Client: The target is a putative transcriptional regulator from Hyphomicrobiales: MADHDWEADPRPFSECLKAWVAERGWTRNQAAAELRVPRSTYDKWCDGGKCDREASLRRLMTLIDRAGP

The starting binder is a nanobody: EVQLLESGGGLVQPGGSLRLSCAASGRTSSIYKMGWFRQAPGKGREFVATIRWDGDNTYYGDSVKGRFTISRDNSKNTAYLQMNSLRAEDTAVYYCAALVNPRYLIRREKYYDYWGQGTQVTVSS

Backbone model:
Amino acid sequence: MADHDWEADPRPFSECLKAWVAERGWTRNQAAAELRVPRSTYDKWCDGGKCDREASLRRLMTLIDRAGP
Amino acid sequence: EVQLLESGGGLVQPGGSLRLSCAASGRTSSIYKMGWFRQAPGKGREFVATIRWDGDNTYYGDSVKGRFTISRDNSKNTAYLQMNSLRAEDTAVYYCAALVNPRYLIRREKYYDYWGQGTQVTVSS
Repeated sequence: MADHDWEADPRPFSECLKAWVAERGWTRNQAAAELRVPRSTYDKWCDGGKCDREASLRRLMTLIDRAGP
Repeated sequence: EVQLLESGGGLVQPGGSLRLSCAASGRTSSIYKMGWFRQAPGKGREFVATIRWDGDNTYYGDSVKGRFTISRDNSKNTAYLQMNSLRAEDTAVYYCAALVNPRYLIRREKYYDYWGQGTQVTVSS
């Protein structure tokens, strides 16, 4: 969703990440490439594993959404 | 520049089927996804479906999932929308649209850079 505040979203990070990626129509391979992380790291985050970068990624996702056309 | 031309619209009875085509020309290598939106009278444009132009990944709006299928033919630079089990609420002008920037939202019309002129689909008994 454009202009969504991912930093304020109460859902677990895995749910927010998958929703954000789905809004762009990316495969897991493409999402990992765009976030510049290994595919295995991205899969771990999607599956509910711990993400030490959660706060910074929520901010990045919000900024990318707000950088519209 | 990319030019898009829709065809295949028409009048069909409820429960019927129709196949729309979107032929792309010009700088088609710039297309990342090709999609379909529709606009019923008095409403905004609603996302219908999109497909990755150089792959098979497809995405659908909730109202059409299971009934519509988007596809493409690389040799013809053409995307297709197969519409099955048509209902009165599917009546709309259907627009083909091309998305260039892979980071843009696929479900919002403002992010699609090129648009066809539209083709009317009417579902009526």

How does it sit?

Consultant: Every structure and binding verdict here comes from computation rather than experiment. Numbering is sequential along each chain, not by an antibody scheme.

The binder's Tyr32 in CDR1 and Arg52 in CDR2 hydrogen-bond to target Gln30, while its Lys33 and Tyr59 hydrogen-bond to the backbone of target Gly25. CDR3 runs along target Glu23 to Trp26 and also reaches Ala2, Glu34, Gly68 and Pro69.

Client: Binder Tyr111 in CDR3 rests against target Gly68 and Pro69. Does valine in place of Tyr111 strengthen the binder's hold?

Consultant: No, predicted binding gets weaker. The variant has no reliable pose, but valine may be too short to cover that loop as the ring does.

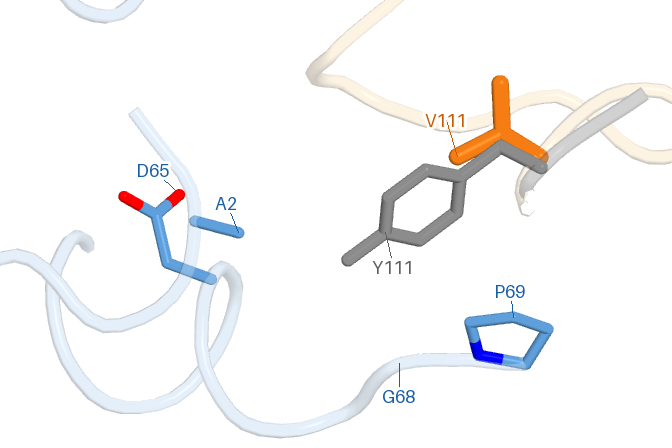
Valine in place of Tyr111, overlaid on the earlier pose, with the old side chain gray, the new one orange, and target Ala2, Asp65, Gly68 and Pro69 blue. Each close-up shows one of several predicted models, with close polar atoms joined by dashes; the discussion ignores those that don't recur across predictions.

Client: Binder Ile106 lies against target Arg24 and Gly25 and makes a backbone-to-backbone hydrogen bond with Glu23. Rate threonine in place of Ile106 as positive, negative or null for affinity.

Consultant: Negative, the prediction says. The new contacts are uncertain. Threonine keeps the branching but is smaller and polar, so it may pack less well.

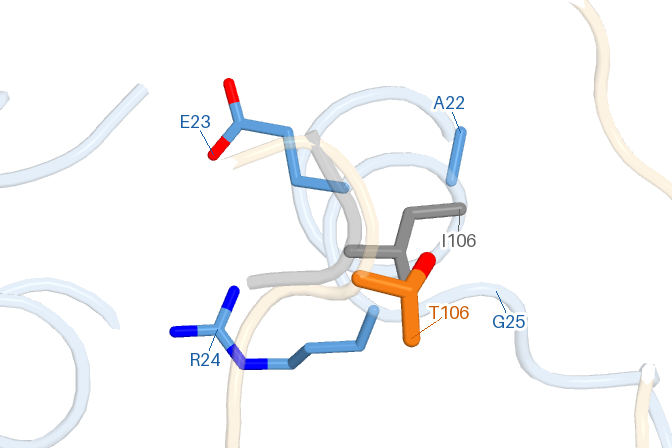
Threonine in place of Ile106, overlaid on the earlier pose beside target Glu23, Arg24 and Gly25.

Client: At that same contact, histidine in place of Ile106 would impair recognition. True?

Consultant: True, recognition is predicted to suffer, and no dependable pose emerges. Both replacements are more polar than isoleucine, which suggests this spot prefers a hydrophobic side chain.

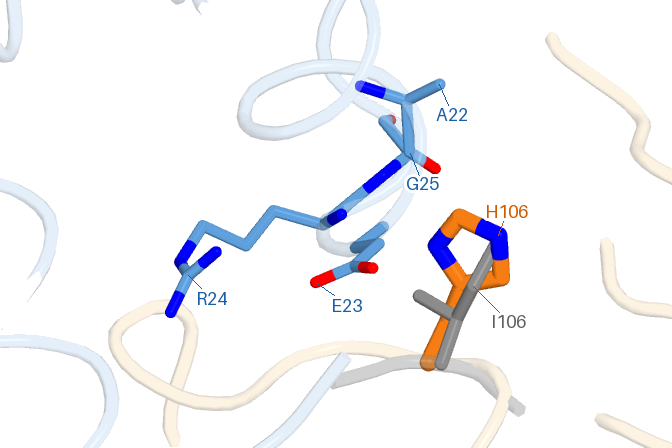
Histidine in place of Ile106, overlaid on the earlier pose beside target Glu23, Arg24 and Gly25.

Client: Binder Leu105 touches target Ala2 and Glu23. What would you expect tyrosine in place of Leu105 to do to binding, if anything?

Consultant: I would expect it to weaken binding. Its placement is unresolved, though the large, rigid ring may fit poorly here.

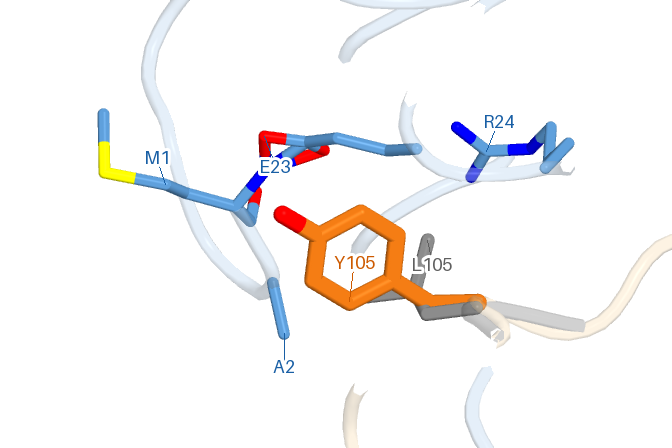
Tyrosine in place of Leu105, overlaid on the earlier pose near target Ala2 and Glu23.

Client: Binder Lys33 leans on target Gly25 and hydrogen-bonds to its backbone. How does serine in place of Lys33 change affinity?

Consultant: It lowers predicted affinity. The geometry is uncertain, but serine is probably too short to reach that backbone.

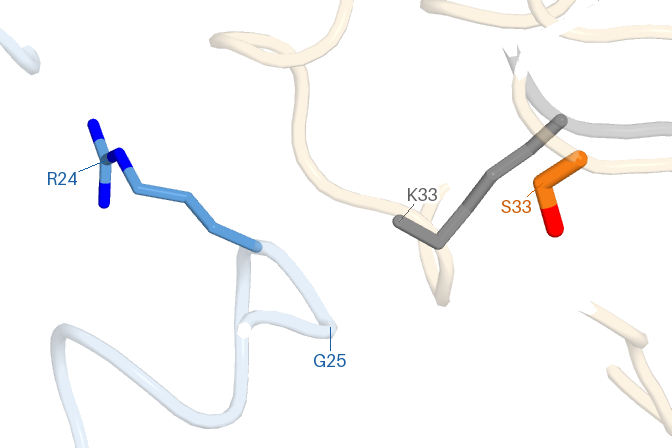
Serine in place of Lys33, near target Arg24 and Gly25.

Client: The backbone of binder Pro102 hydrogen-bonds to target Trp26. Does lysine in place of Pro102 strengthen the hold?

Consultant: No, modelled binding gets weaker, with no trustworthy pose. Proline restricts the backbone, so it may keep CDR3 shaped for that bond.

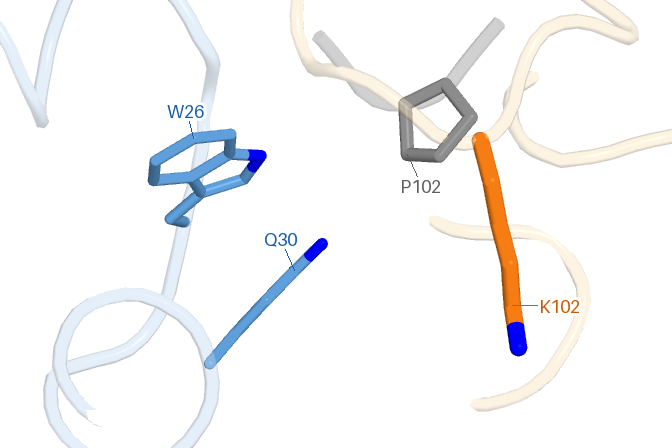
Lysine in place of Pro102, overlaid on the earlier pose near target Trp26 and Gln30.

Client: Back at the contact with target Ala2 and Glu23, rate histidine in place of Leu105 as positive, negative or null.

Consultant: Null, most likely: predicted binding is about the same, and leucine stays. Histidine's contacts cannot be assigned with confidence, so they do not explain why it is tolerated.

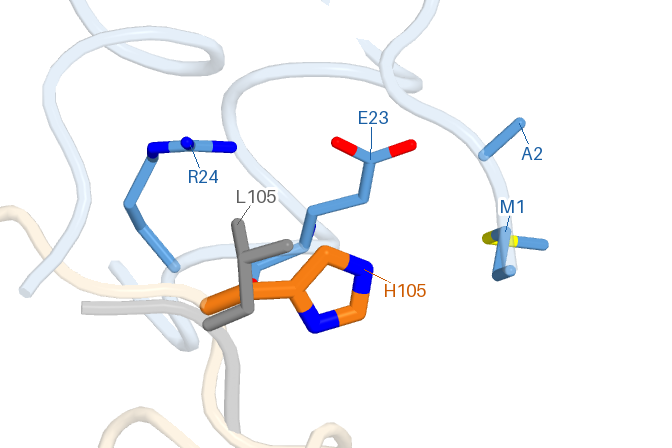
Histidine in place of Leu105, near target Ala2 and Glu23.

Client: At that same spot, glutamate in place of Leu105 would impair recognition. True?

Consultant: True, according to the prediction. There is no settled pose, but a negative charge beside target Glu23 could be repelled.

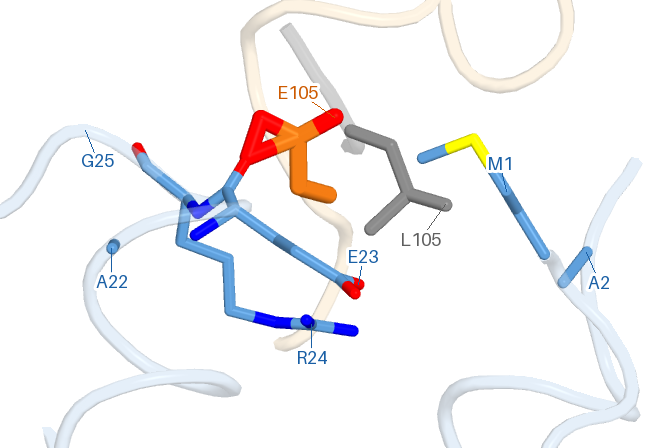
Glutamate in place of Leu105, near target Ala2, Glu23 and Arg24.

Client: Binder Pro102 bonds to target Trp26, and binder Tyr104 covers target Gly68 and Pro69. What would you expect from isoleucine in place of Pro102 together with arginine in place of Tyr104?

Consultant: Weaker predicted binding, so the starting design remains the current lead. The pose is unclear. Lost loop stiffness or lost ring packing could be responsible, and this pair cannot separate them.

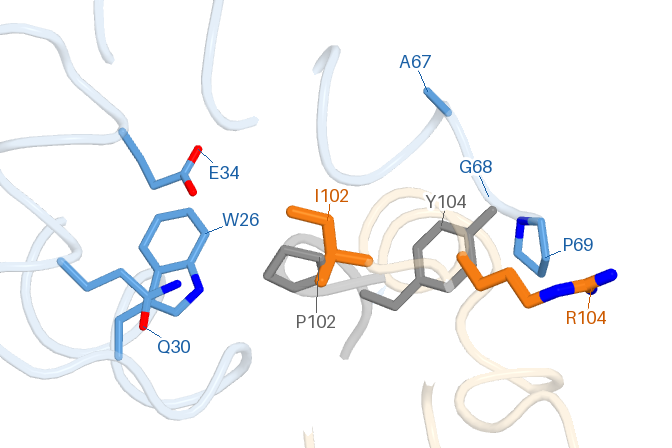
Isoleucine in place of Pro102 and arginine in place of Tyr104, overlaid on the earlier pose near target Trp26, Glu34, Gly68 and Pro69.

Client: Binder Arg103 forms a salt bridge with target Glu34, lies against Trp26 and hydrogen-bonds through its backbone to Arg24. How does phenylalanine in place of Arg103 change affinity?

Consultant: It raises predicted affinity, and this design becomes the current lead. The backbone bond survives, and the ring nestles among target Trp20, Trp26, Glu34 and Ile64. Covering that largely hydrophobic patch seems to be worth more than the salt bridge.

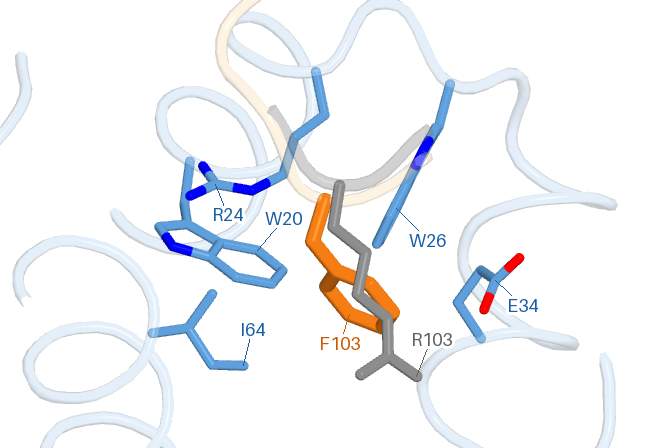
Phenylalanine in place of Arg103, among target Trp20, Arg24, Trp26, Glu34 and Ile64.

Client: In the current lead, binder Arg52 only grazes target Gln30. Does glutamine in place of Arg52 strengthen the hold?

Consultant: Yes, predicted binding strengthens greatly, and Gln52 joins Phe103 in the current lead. It hydrogen-bonds to target Gln30. Elsewhere, binder Pro102 gains contact with target Glu34, and binder Lys110 with target Pro69. The shorter, neutral amide probably suits the gap and lets the binder settle closer.

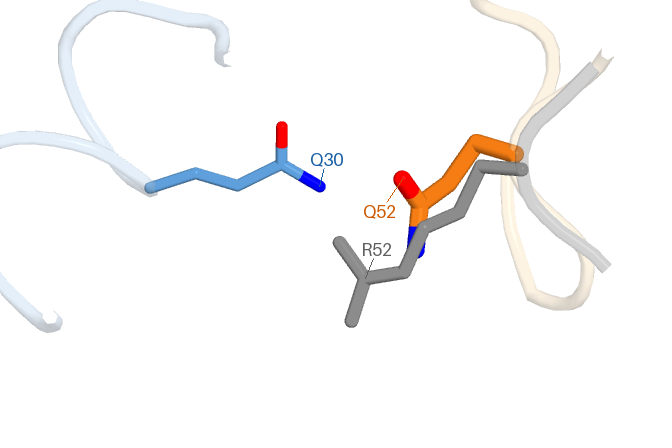
Glutamine in place of Arg52, beside target Gln30.

Client: Binder Phe103 occupies that hydrophobic patch, and binder Lys110 touches target Pro69. Rate tyrosine in place of Phe103 together with glutamate in place of Lys110.

Consultant: Strongly negative for predicted affinity, and the binder cannot be placed reliably. The added hydroxyl may be costly to bury, or the glutamate may be repelled by acidic target residues. Neither substitution can be blamed alone.

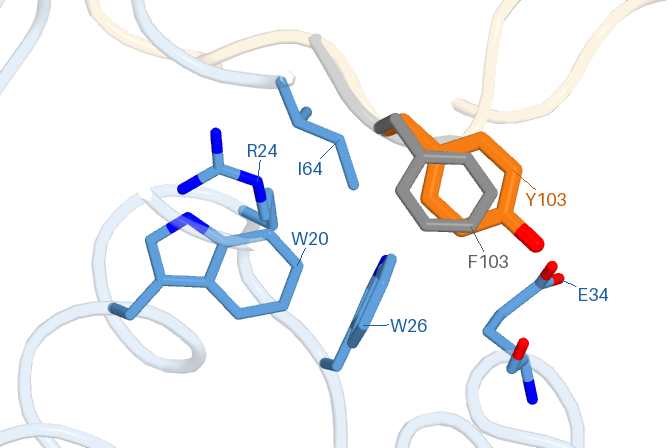
Tyrosine in place of Phe103, overlaid on the earlier pose among target Trp20, Trp26, Glu34 and Ile64.

Client: Binder Pro102 now touches target Glu34 as well as bonding to Trp26. Arginine in place of Pro102 would impair recognition. True?

Consultant: True, modelled recognition is impaired. Arginine keeps those contacts and adds a salt bridge to target Glu34, while binder Leu105 picks up target Met1. However, binder Phe103 loses target Trp20, and binder Lys110 loses target Pro69. Without proline, the loop may shift at a cost the bridge cannot repay.

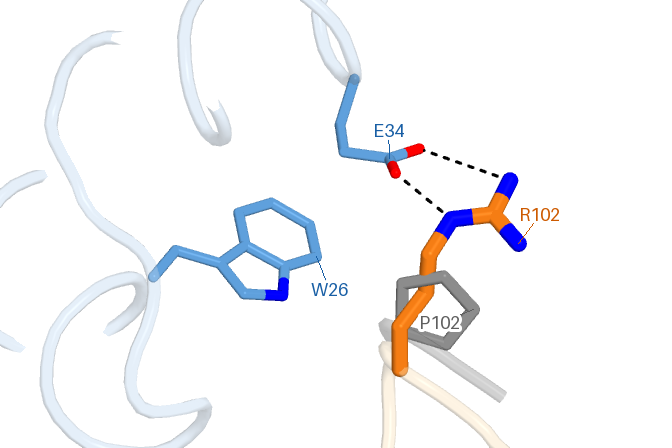
Arginine in place of Pro102, beside target Trp26 and Glu34.

Client: Binder Tyr104 now rests on target Pro69. What would you expect phenylalanine in place of Tyr104 to do, if anything?

Consultant: I would expect weaker binding. The new ring touches both Gly68 and Pro69 on the target, so the contacts do not explain why losing the hydroxyl hurts.

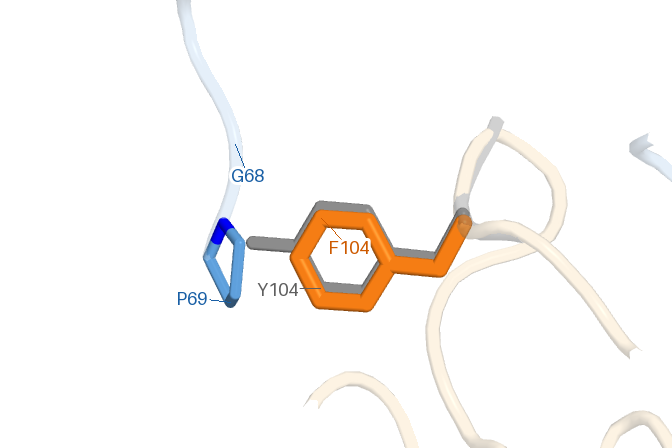
Phenylalanine in place of Tyr104, beside target Gly68 and Pro69.

Client: Binder Gln52 bonds to target Gln30, and binder Leu105 meets target Ala2 and Glu23. How does threonine in place of Gln52, with tyrosine in place of Leu105, change affinity?

Consultant: It lowers predicted affinity sharply, leaving no credible pose. Threonine may fall short of target Gln30, but this tyrosine is also unfavorable alone in the starting design, so both could contribute.

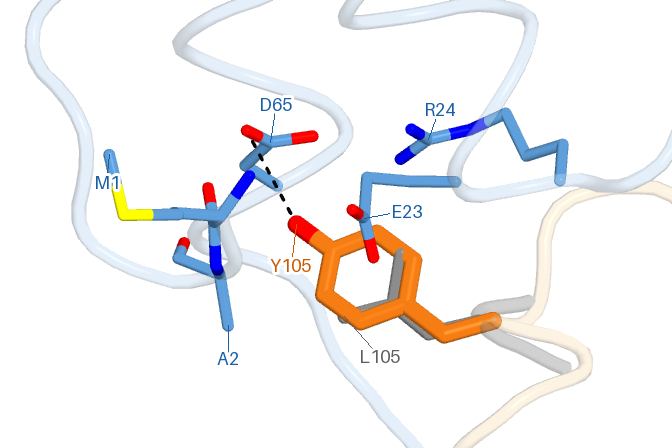
Tyrosine in place of Leu105, near target Ala2, Glu23 and Asp65.

Client: Binder Leu105 still meets target Ala2 and Glu23, and binder Lys110 touches target Pro69. Does lysine in place of Leu105, with arginine in place of Lys110, strengthen the hold?

Consultant: Yes, predicted binding strengthens, and both substitutions are kept. Lys105 forms salt bridges with target Asp3 and Asp65 and lies against Glu23 and Asp65. Arg110 trades the Pro69 contact for a salt bridge with target Asp3, while binder Tyr111 loses target Gly68. Matching this acidic cluster with positive charge probably explains the gain, though neither substitution can be credited alone.

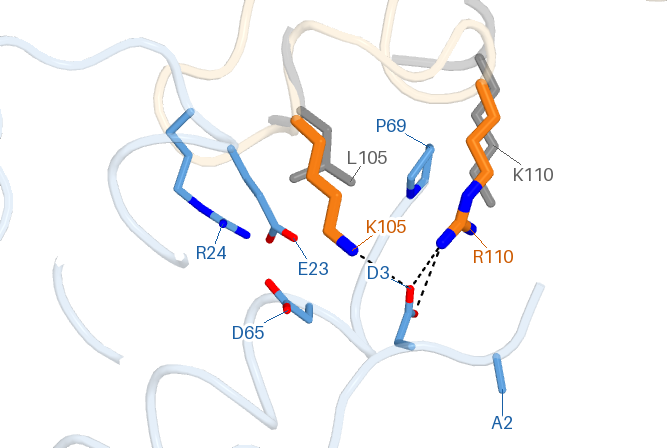
Lysine in place of Leu105 and arginine in place of Lys110, near target Asp3, Glu23, Asp65 and Pro69.

Client: Which design is best overall?

Consultant: The one carrying Gln52, Phe103, Lys105 and Arg110. It is predicted to bind far better than the start, and its interface is modelled with confidence: EVQLLESGGGLVQPGGSLRLSCAASGRTSSIYKMGWFRQAPGKGREFVATIQWDGDNTYYGDSVKGRFTISRDNSKNTAYLQMNSLRAEDTAVYYCAALVNPFYKIRRERYYDYWGQGTQVTVSS

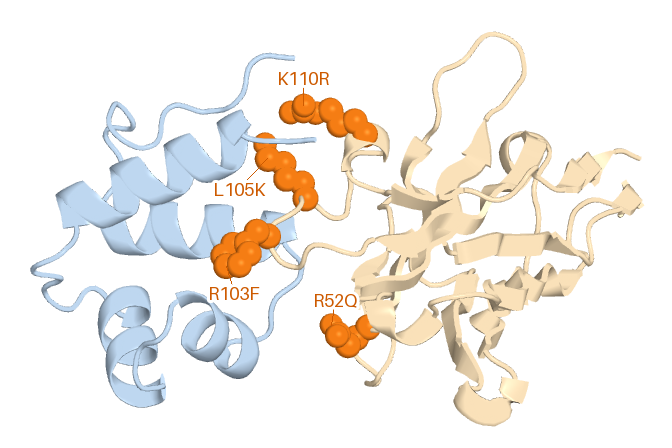
The whole final complex, with the target pale blue, the binder pale orange and the side chains that differ from the start as orange spheres.

Client: What does this target want from a binder?

Consultant: The predictions favor a grip on target Glu23 to Trp26, held by the backbone of binder residues 102, 103 and 106 and by Lys33 and Tyr59. That goes with a rigid proline at 102 and a hydrophobic isoleucine at 106.

Around that core, they favor phenylalanine at 103 for the target's Trp20, Trp26 and Ile64, glutamine at 52 for its Gln30, and tyrosines at 104 and 111 over its Pro69. Lysine at 105 and arginine at 110 are favored as a pair, facing the acidic patch around target Asp3 and Asp65.

They disfavor replacing Pro102, even for a salt bridge, as well as short side chains at 33 or 111, polar ones at 106, phenylalanine at 104, and glutamate or tyrosine at 105.